Interviewer: The target is the zinc finger CGNR domain-containing protein from Actinomycetes, and the binder is a nanobody.

Target sequence: MFVGGHVALNLVNTVAWRLDPARREERLPDDDALRRWAEAAGFTVVADGGVTEVRELREVAHRVLEPLATGAEPGDVEPLRRLIVGALARAEVASVVPLEWRIPVHGTRDLRDALALETWRLLQFEDLTRLCRCADDGCGRLFLDRSRNGSRRWCSSADCGNRERARRHYQRARR

Starting nanobody, numbered straight along the chain: DVQLVESGGGLVQPGGSLRLSCAASESLSKINSMAWYRQGPGEQRELVAVIMGERRINYADSVKGRFTISRDNAKNMVYLLMSNLRPEDTAVYYCNRKNQEPWGQGTQVTVSS

In silico complex, binder last:
């Protein structure tokens, strides 16, 4: 389920329960999982590999995005810069007005490059004042809060929101 | 981690002005984003203004042009200057790093004739 509101956030969210070591789960364990994820995200995927490279980009991006989502300073941005610049150097111009970049996805590096460009687009064009981390204390998912009042607290009301409401109800009942 | 104490609220007539203050327990130069939220009676907490770094500021549409967020890193203070206040601005106002627990007690702003 995609809850981030941007594909780069949906990528970093492929580690479930980031804040809870007991529940933490890799959702891209192998190339088949990556292929299914990428197809669901709207990429045309060719055969073979790439999960290691995509997971590396994912963690590089997360190290920048997660502090921004919680109001902290991002750490070292240089690894992300190198990945974005490399992706742009290999990209095609898809249009000039507006200027758009495209990476045709044929292999492992191409998907990593396409996702690096999506990370750049998130950072460049989205309103990062609305970049948030889920309020659940174990979840760790990141999302863009596009709600009218800036009031979205959870990555999913039907998932983490319901879990917190049920937990508070249970705790009150036991008192 | 970061403790935030809001102050500066009060009772004011429509059209009046107030300046809210937020004192931070950590150096603001190490905090990328600070925001003001408000919660009216029976309502959910909503974003009012956010300052990200030194230059990226965003306001809720309902307050744009009337409210100004600023930060003073040397004093570890964040401010919300509110002008041309309206009854619908009545709320408890909170500062926060970005919707992160825990929340402070807030400061009450009441706009009434």
């Amino acid at each position: 389920m995609f809850v981030g509101g941007h594909v780069a956030l949906n990528l970093v969210n492929t580690v479930a329960w980031r804040l809870d070591p007991a529940r933490r789960e890799e959702r891209l364990p192998d190339d088949d999982a990556l292929r299914r994820w990428a197809e669901a995200a709207g990429f045309t995927v060719v055969a073979d590999g790439g999960v290691t490279e995509v997971r590396e980009l994912r963690e590089v991006a997360h190290r920048v995005l997660e502090p921004l989502a919680t109001g902290a300073e991002p750490g070292d941005v240089e690894p992300l810069r190198r990945l974005i610049v490399g992706a742009l150097a290999r990209a095609e111009v898809a249009s000039v007005v507006p200027l758009e970049w495209r990476i045709p996805v044929h292999g492992t590096r191409d998907l990593r490059d396409a996702l690096a460009l999506e990370t750049w687009r998130l950072l460049q064009f989205e309103d990062l004042t609305r970049l948030c981390r889920c309020a659940d204390d174990g979840c760790g998912r990141l999302f863009l809060d596009r709600s009218r009042n800036g009031s979205r607290r959870w990555c999913s009301s039907a998932d983490c929101g319901n879990r917190e409401r049920a937990r508070r109800h249970y705790q009150r009942a036991r008192r | 981690d970061v403790q935030l104490v809001e102050s500066g609220g009060g009772l004011v007539q429509p059209g009046g002005s107030l300046r809210l203050s937020c004192a931070a327990s950590e150096s603001l130069s190490k905090i990328n984003s600070m925001a003001w939220y408000r919660q009216g009676p029976g309502e959910q907490r909503e974003l009012v203004a956010v300052i990200m770094g030194e230059r990226r500021i965003n306001y809720a549409d309902s307050v744009k042009g009337r409210f100004t967020i600023s930060r003073d890193n040397a004093k570890n203070m964040v401010y919300l200057l509110m002008s041309n206040l309206r009854p619908e601005d009545t709320a408890v106002y909170y500062c926060n790093r970005k919707n992160q627990e825990p929340w402070g007690q807030g400061t009450q702003v009441t706009v009434s004739s």

The structures and binding effects discussed here are all computed, not measured, and any of them may be mistaken. Begin with serine in place of Asn32, in the binder's first loop. How does that mutant fare?

Designer: It ranks level with the starting design, which remains the working design. Asn32 makes a backbone-to-backbone hydrogen bond with the target's Gly71 and rests against Ala72 and Glu73. Ser32 keeps that bond, and its side chain adds hydrogen bonds to the backbone of Gly71 and Ala72, but contact with Ala72's surface is lost. The gains and losses may roughly cancel.

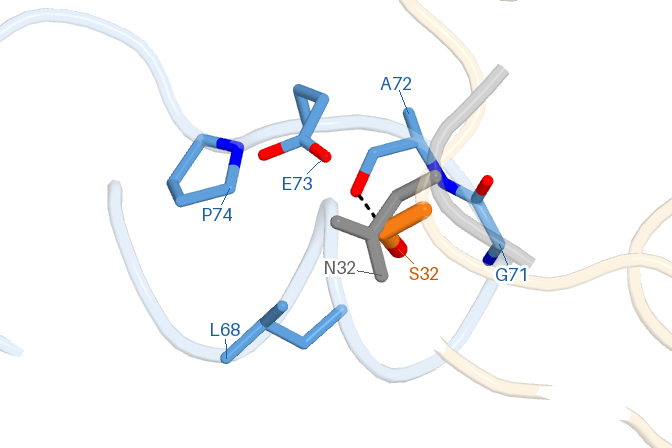
Serine in place of Asn32 (old side chain gray, new one orange, target blue), near the target's Gly71, Ala72 and Glu73. Dashes in these pictures mark polar contacts in a single prediction; the text follows the consensus of the predictions, so the two can differ.

Interviewer: Next, leucine in place of Arg97, in the third loop.

Designer: Predicted affinity is about the same, so the swap isn't carried forward. Arg97 hydrogen-bonds to the backbone of the target's Thr70 and lies against Thr70 and Gly71. Leu97 only grazes them. Leucine can't replace the hydrogen bond, yet small contacts gained by neighboring binder residues may make up for it.

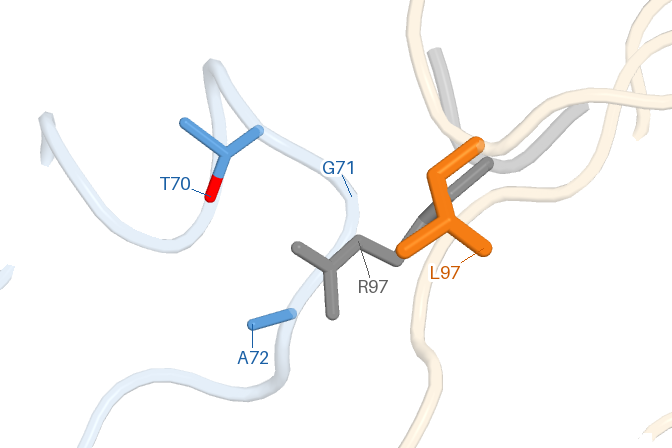
Leucine in place of Arg97, near the target's Thr70, Gly71 and Ala72.

Interviewer: And glutamine in place of Arg56, in the second loop?

Designer: No real change in predicted binding, and the working design stays as it is. Arg56 has no steady contact with the target, and Gln56 makes only light contact with Glu126, Leu128 and Thr129. Little is lost or gained, which fits the result.

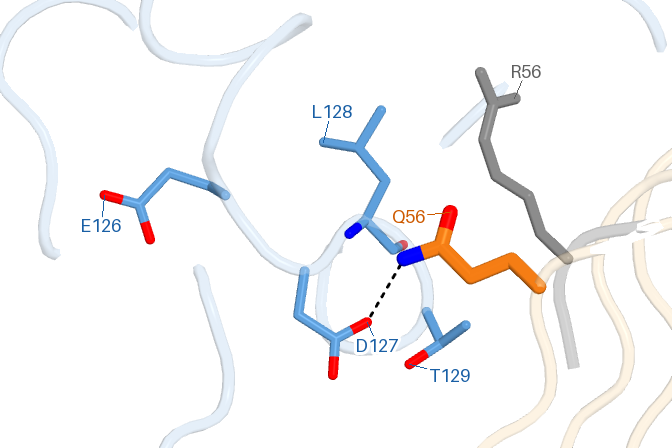
Glutamine in place of Arg56, near the target's Glu126, Asp127, Leu128 and Thr129.

Interviewer: Back to position 32, with lysine in place of Asn32.

Designer: This mutant is computed to be neither better nor worse, and Asn32 stays. Lys32 keeps the backbone bond with Gly71 and the contact with Ala72 and Glu73. Lysine's positive charge might be expected to suit the acidic Glu73, but the model shows no salt bridge between them.

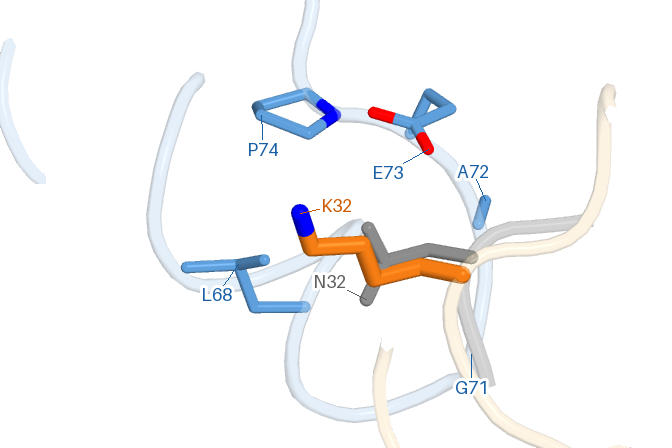
Lysine in place of Asn32, near the target's Gly71, Ala72 and Glu73.

Interviewer: What about lysine in place of Arg97?

Designer: It ranks about even with the working design, which doesn't change. The positive charge is kept, but Lys97 just brushes Thr70 and loses the hydrogen bond to its backbone. Gln100 also loses its hydrogen bond to the target's Arg133, while the binder's Lys98 gains one to the backbone of Thr129. As with leucine, the contact Arg97 loses seems to be affordable here.

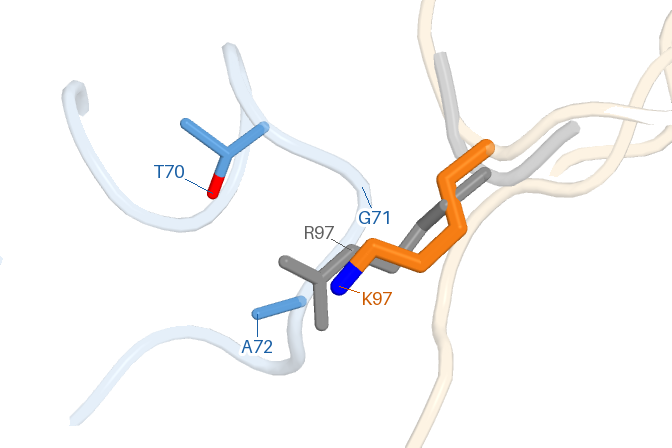
Lysine in place of Arg97, near the target's Thr70, Gly71 and Ala72.

Interviewer: Leucine in place of Ser29, early in the first loop?

Designer: Predicted binding is essentially unchanged, so Ser29 stays. Both side chains touch Glu73 only lightly. Leucine brings more greasy surface, but there appears to be nothing close enough for it to cover.

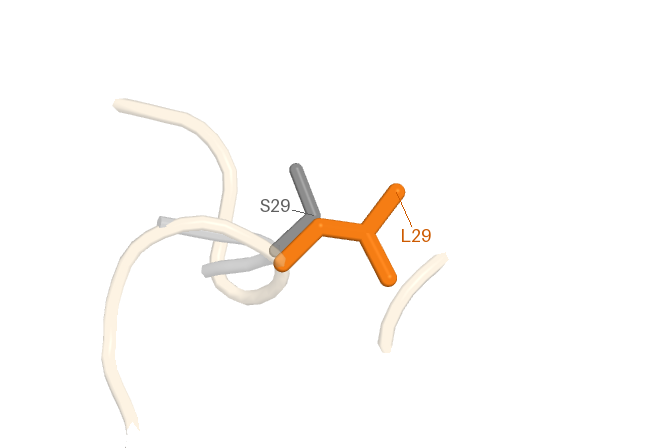
Leucine in place of Ser29, with no target residue close enough to be drawn.

Interviewer: Now arginine in place of Asn58, in the second loop.

Designer: Predicted binding is stronger, and this mutant becomes the working design. Asn58 hydrogen-bonds to the target's Asp127 and Thr129. Arg58 forms a salt bridge with Asp127, bonds to both the side chain and backbone of Thr129, and reaches Arg130. Its charge probably suits Asp127, though sitting near Arg130, another positive residue, should cost something.

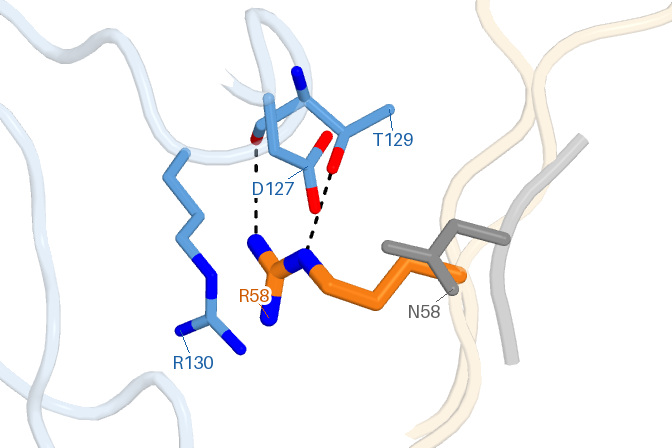
Arginine in place of Asn58, near the target's Asp127, Thr129 and Arg130.

Interviewer: With Arg58 in place, try asparagine in place of Lys98, in the third loop.

Designer: That swap is predicted to weaken binding, so Lys98 stays. The lysine side chain hydrogen-bonds to the backbone of Leu68, Leu128 and Leu131, and lies against Thr70, Gly71 and Thr129. Asn98 bonds to the backbone of Ala69 and Leu131 and touches only Thr70. The likely reason is length: asparagine is too short to span the same stretch.

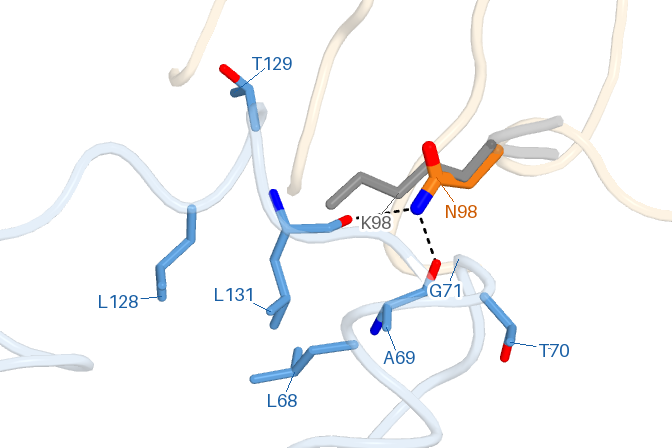
Asparagine in place of Lys98, near the target's Leu68, Ala69, Thr70, Leu128 and Leu131.

Interviewer: Three swaps together: serine in place of Asn32, glycine in place of Ser33, and arginine in place of Asn99.

Designer: The trio ranks better than the working design and replaces it. Ser32 and Gly33 both keep backbone bonds with Gly71, and Ser32's side chain bonds to the backbone of Gly71 and Ala72. In the third loop, Asn99 only skims Arg153, whereas Arg99 hydrogen-bonds to the backbone of Gly150, despite lying near the like-charged Arg153. The binder's Lys30 also gains a backbone bond with Glu73. Serine at 32 made no difference alone in the starting design, but the gain can't be assigned to any one of the three.

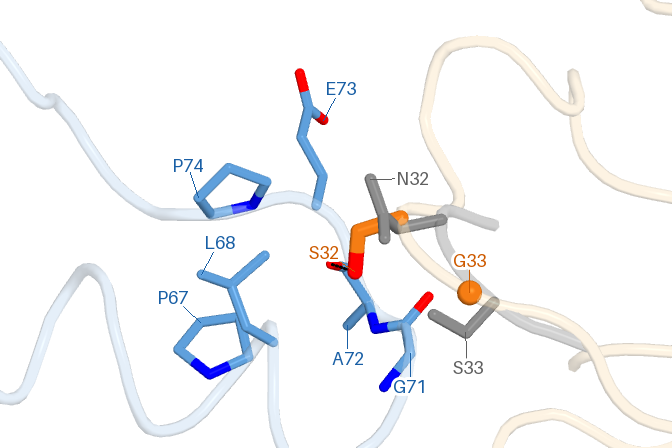
Serine in place of Asn32 and glycine in place of Ser33, near the target's Gly71, Ala72, Glu73 and Pro74.

Interviewer: Does leucine in place of Ser29 look any different in this new setting?

Designer: Hardly: predicted affinity is again about the same, and Ser29 is kept. Ser29 now has no steady contact with the target, and Leu29 merely grazes Glu73. The position still seems to lie too far out to matter much.

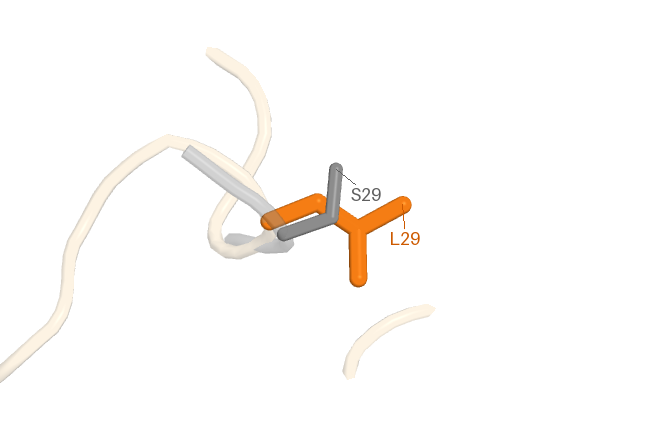
Leucine in place of Ser29 in the updated design, with no target residue close enough to be drawn.

Interviewer: Threonine in place of Lys98?

Designer: It is computed to be highly unfavorable, and the swap is dropped. Thr98 loses the bonds to the backbone of Leu68, Leu128 and Leu131, making others to Ala69 and Gly71 instead. It no longer rests against Ala69, Thr70 and Gly71, and the binder's Gly33 loses its backbone bond with Gly71. Threonine, like asparagine, is probably too short for this job.

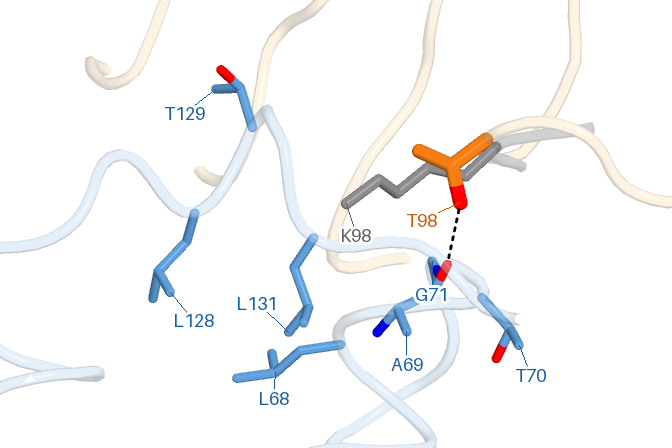
Threonine in place of Lys98, near the target's Leu68, Ala69, Thr70, Gly71, Leu128 and Leu131.

Interviewer: Isoleucine in place of Met34, at the end of the first loop.

Designer: This one is computed to be favorable, and Ile34 joins the working design. Neither side chain has steady contact with the target. What changes is next door: the binder's Ser32 gains a backbone bond with Ala72 and rests against Pro74. Isoleucine may help hold the loop in a useful shape, but the contacts don't prove it.

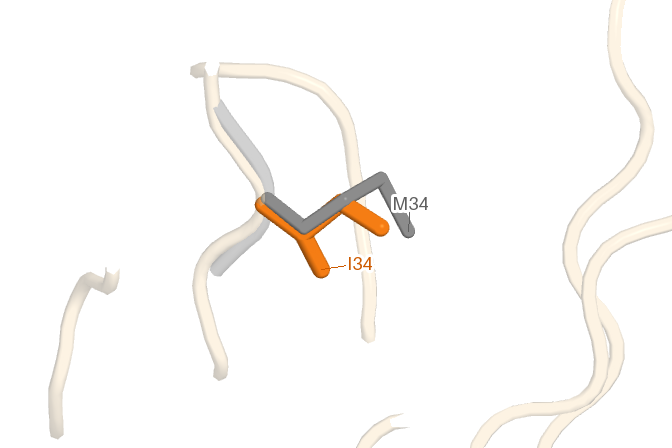
Isoleucine in place of Met34, with no target residue close enough to be drawn.

Interviewer: Another set of three: asparagine in place of Gly33, threonine in place of Arg97, and isoleucine in place of Arg99.

Designer: Predicted binding is far weaker, and none of the three is kept. The model no longer settles on a reliable placement for the binder, so there are no new contacts to interpret. The set removes two arginines that hydrogen-bond to the backbone of Thr70 and Gly150, and puts a larger side chain at 33. Any of these could contribute, and the trial can't separate them.

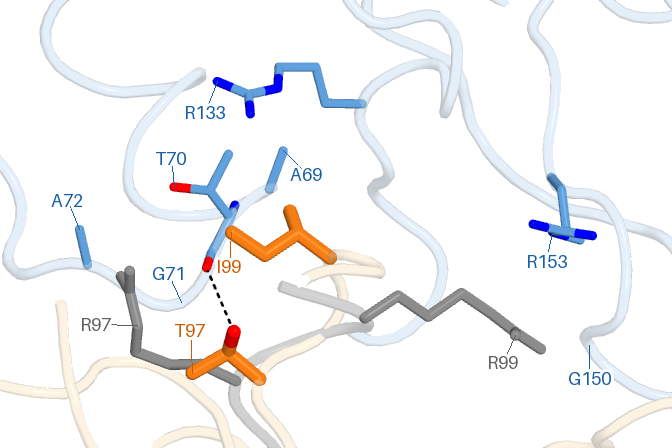
Threonine in place of Arg97 and isoleucine in place of Arg99, near the target's Thr70, Gly71, Ala72, Gly150 and Arg153.

Interviewer: Arginine in place of Met52, in the second loop?

Designer: It ranks far worse, so Met52 stays. Met52 lies against Leu68, Leu128 and Thr129 of the target. With Arg52, the model again finds no dependable placement. A plausible reason is that a charged side chain is a poor match for a spot lined by two leucines.

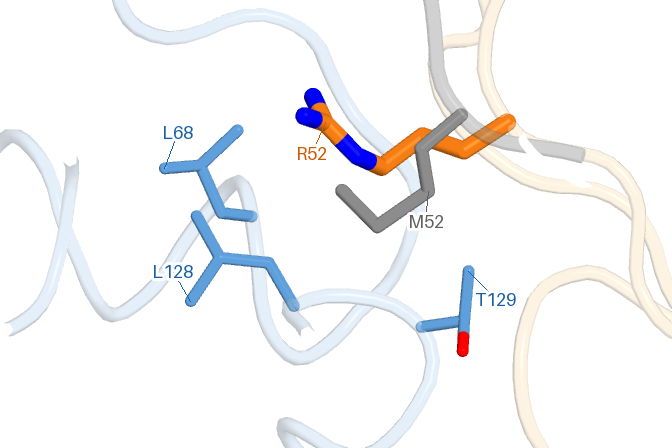
Arginine in place of Met52, near the target's Leu68, Leu128 and Thr129.

Interviewer: Three more together: valine in place of Ile31, glutamine in place of Ser32, and glutamine in place of Arg58.

Designer: The combination is predicted to weaken binding severely, and the working design is unchanged. Val31 makes only slight contact, as Ile31 did. Gln32 touches more of the target, including Leu68 and Glu73, but loses the backbone bond with Ala72. Gln58 bonds to Thr129 and Arg130 but gives up the bond to Thr129's backbone. Lost hydrogen bonds may explain part of the drop, though not which swap is responsible.

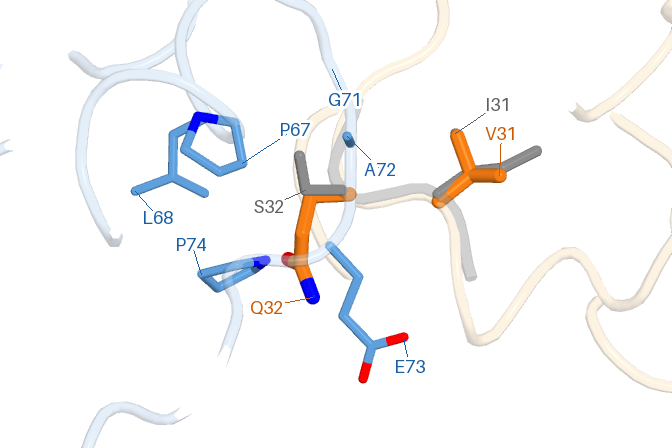
Glutamine in place of Ser32 and valine in place of Ile31, near the target's Leu68, Gly71, Ala72, Glu73 and Pro74.

Interviewer: Isoleucine in place of Gly33, on its own.

Designer: Predicted affinity is far lower, and Gly33 stays. The whole binder shifts on the target. Ile33 lies against Leu128, but the backbone bonds that residues 32 and 33 make with Gly71 are gone, as is Lys30's with Glu73. Isoleucine's bulk is the likely culprit where glycine fits closely.

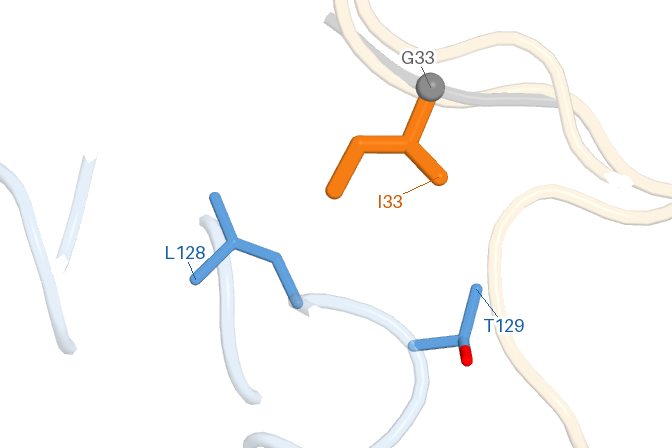
Isoleucine in place of Gly33, with the old binder laid onto the new pose, near the target's Leu128 and Thr129.

Interviewer: Leucine in place of Gln100, in the third loop?

Designer: This mutant ranks worse, and Gln100 is retained. Gln100 rests against Thr70 and hydrogen-bonds to the target's Arg133. Leu100 has no steady contact at all, and its nonpolar side chain can't make that hydrogen bond.

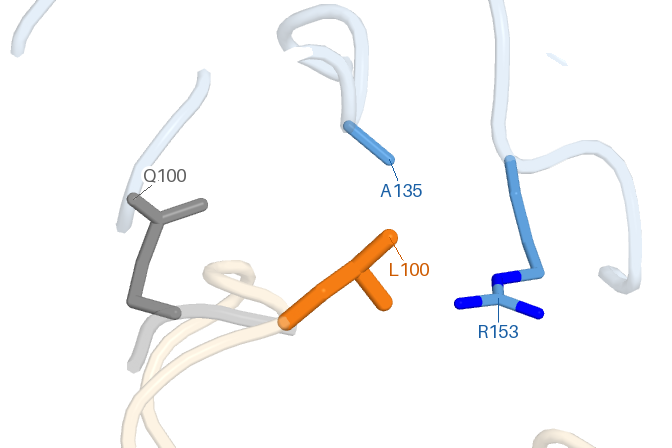
Leucine in place of Gln100, with the old binder laid onto the new pose, near the target's Ala135 and Arg153.

Interviewer: And threonine in place of Ser32?

Designer: Predicted binding is weaker, so Ser32 stays. Thr32 keeps the backbone bond with Gly71 and the side-chain bond to Ala72's backbone. It loses the backbone bond with Ala72 and the contact with Pro74, touching Leu68 instead. Threonine's extra bulk may disturb a close fit.

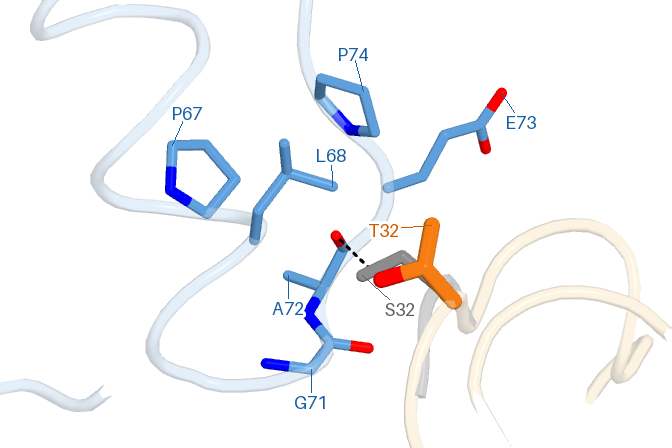
Threonine in place of Ser32, near the target's Leu68, Gly71, Ala72, Glu73 and Pro74.

Interviewer: So which design comes out on top?

Designer: The one carrying Ser32, Gly33, Ile34, Arg58 and Arg99. It ranks far better than the starting nanobody.

Best design: DVQLVESGGGLVQPGGSLRLSCAASESLSKISGIAWYRQGPGEQRELVAVIMGERRIRYADSVKGRFTISRDNAKNMVYLLMSNLRPEDTAVYYCNRKRQEPWGQGTQVTVSS

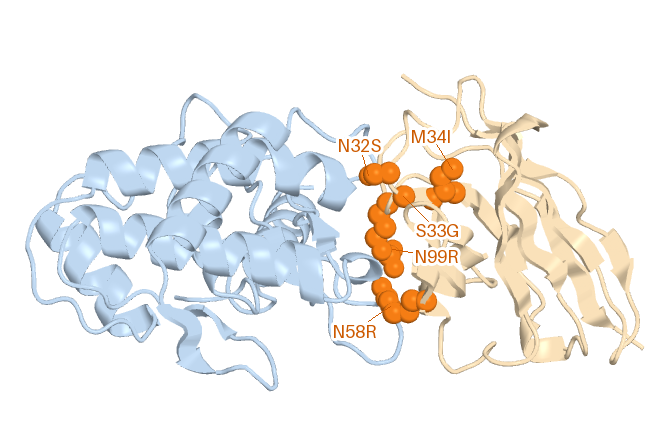
The whole complex, with the target pale blue, the binder pale orange, and the side chains that differ from the start shown as orange spheres.

Interviewer: What does this target want from a binder?

Designer: The predictions favor a first loop that runs close along the target's Gly71 to Pro74, joined by backbone hydrogen bonds. Small residues suit it: serine at 32, where threonine ranks worse, and glycine at 33, where isoleucine ranks far worse. Asn32 and Lys32 were tolerated in the starting design, so that preference may depend on the surroundings.

Position 98 needs a long side chain that can hydrogen-bond, and lysine does better than asparagine or threonine. Position 100 favors a polar glutamine over leucine. Position 52 favors greasy methionine over charged arginine.

At 58, arginine improves on asparagine, probably through Asp127 and Thr129, though the salt bridge with Asp127 no longer appears in the final model. Arg99 may help by reaching Gly150, but it was only tested alongside other swaps. Arg97 can become leucine or lysine without predicted loss in the starting design, while its change to threonine was tested only in a failed trio.

Positions 29 and 56 look like poor places to seek gains, at least with the swaps tried. Ile34 is a reminder that a residue with no target contact can still matter. The things to avoid are bulk at 33, a short side chain at 98, and a charge at 52.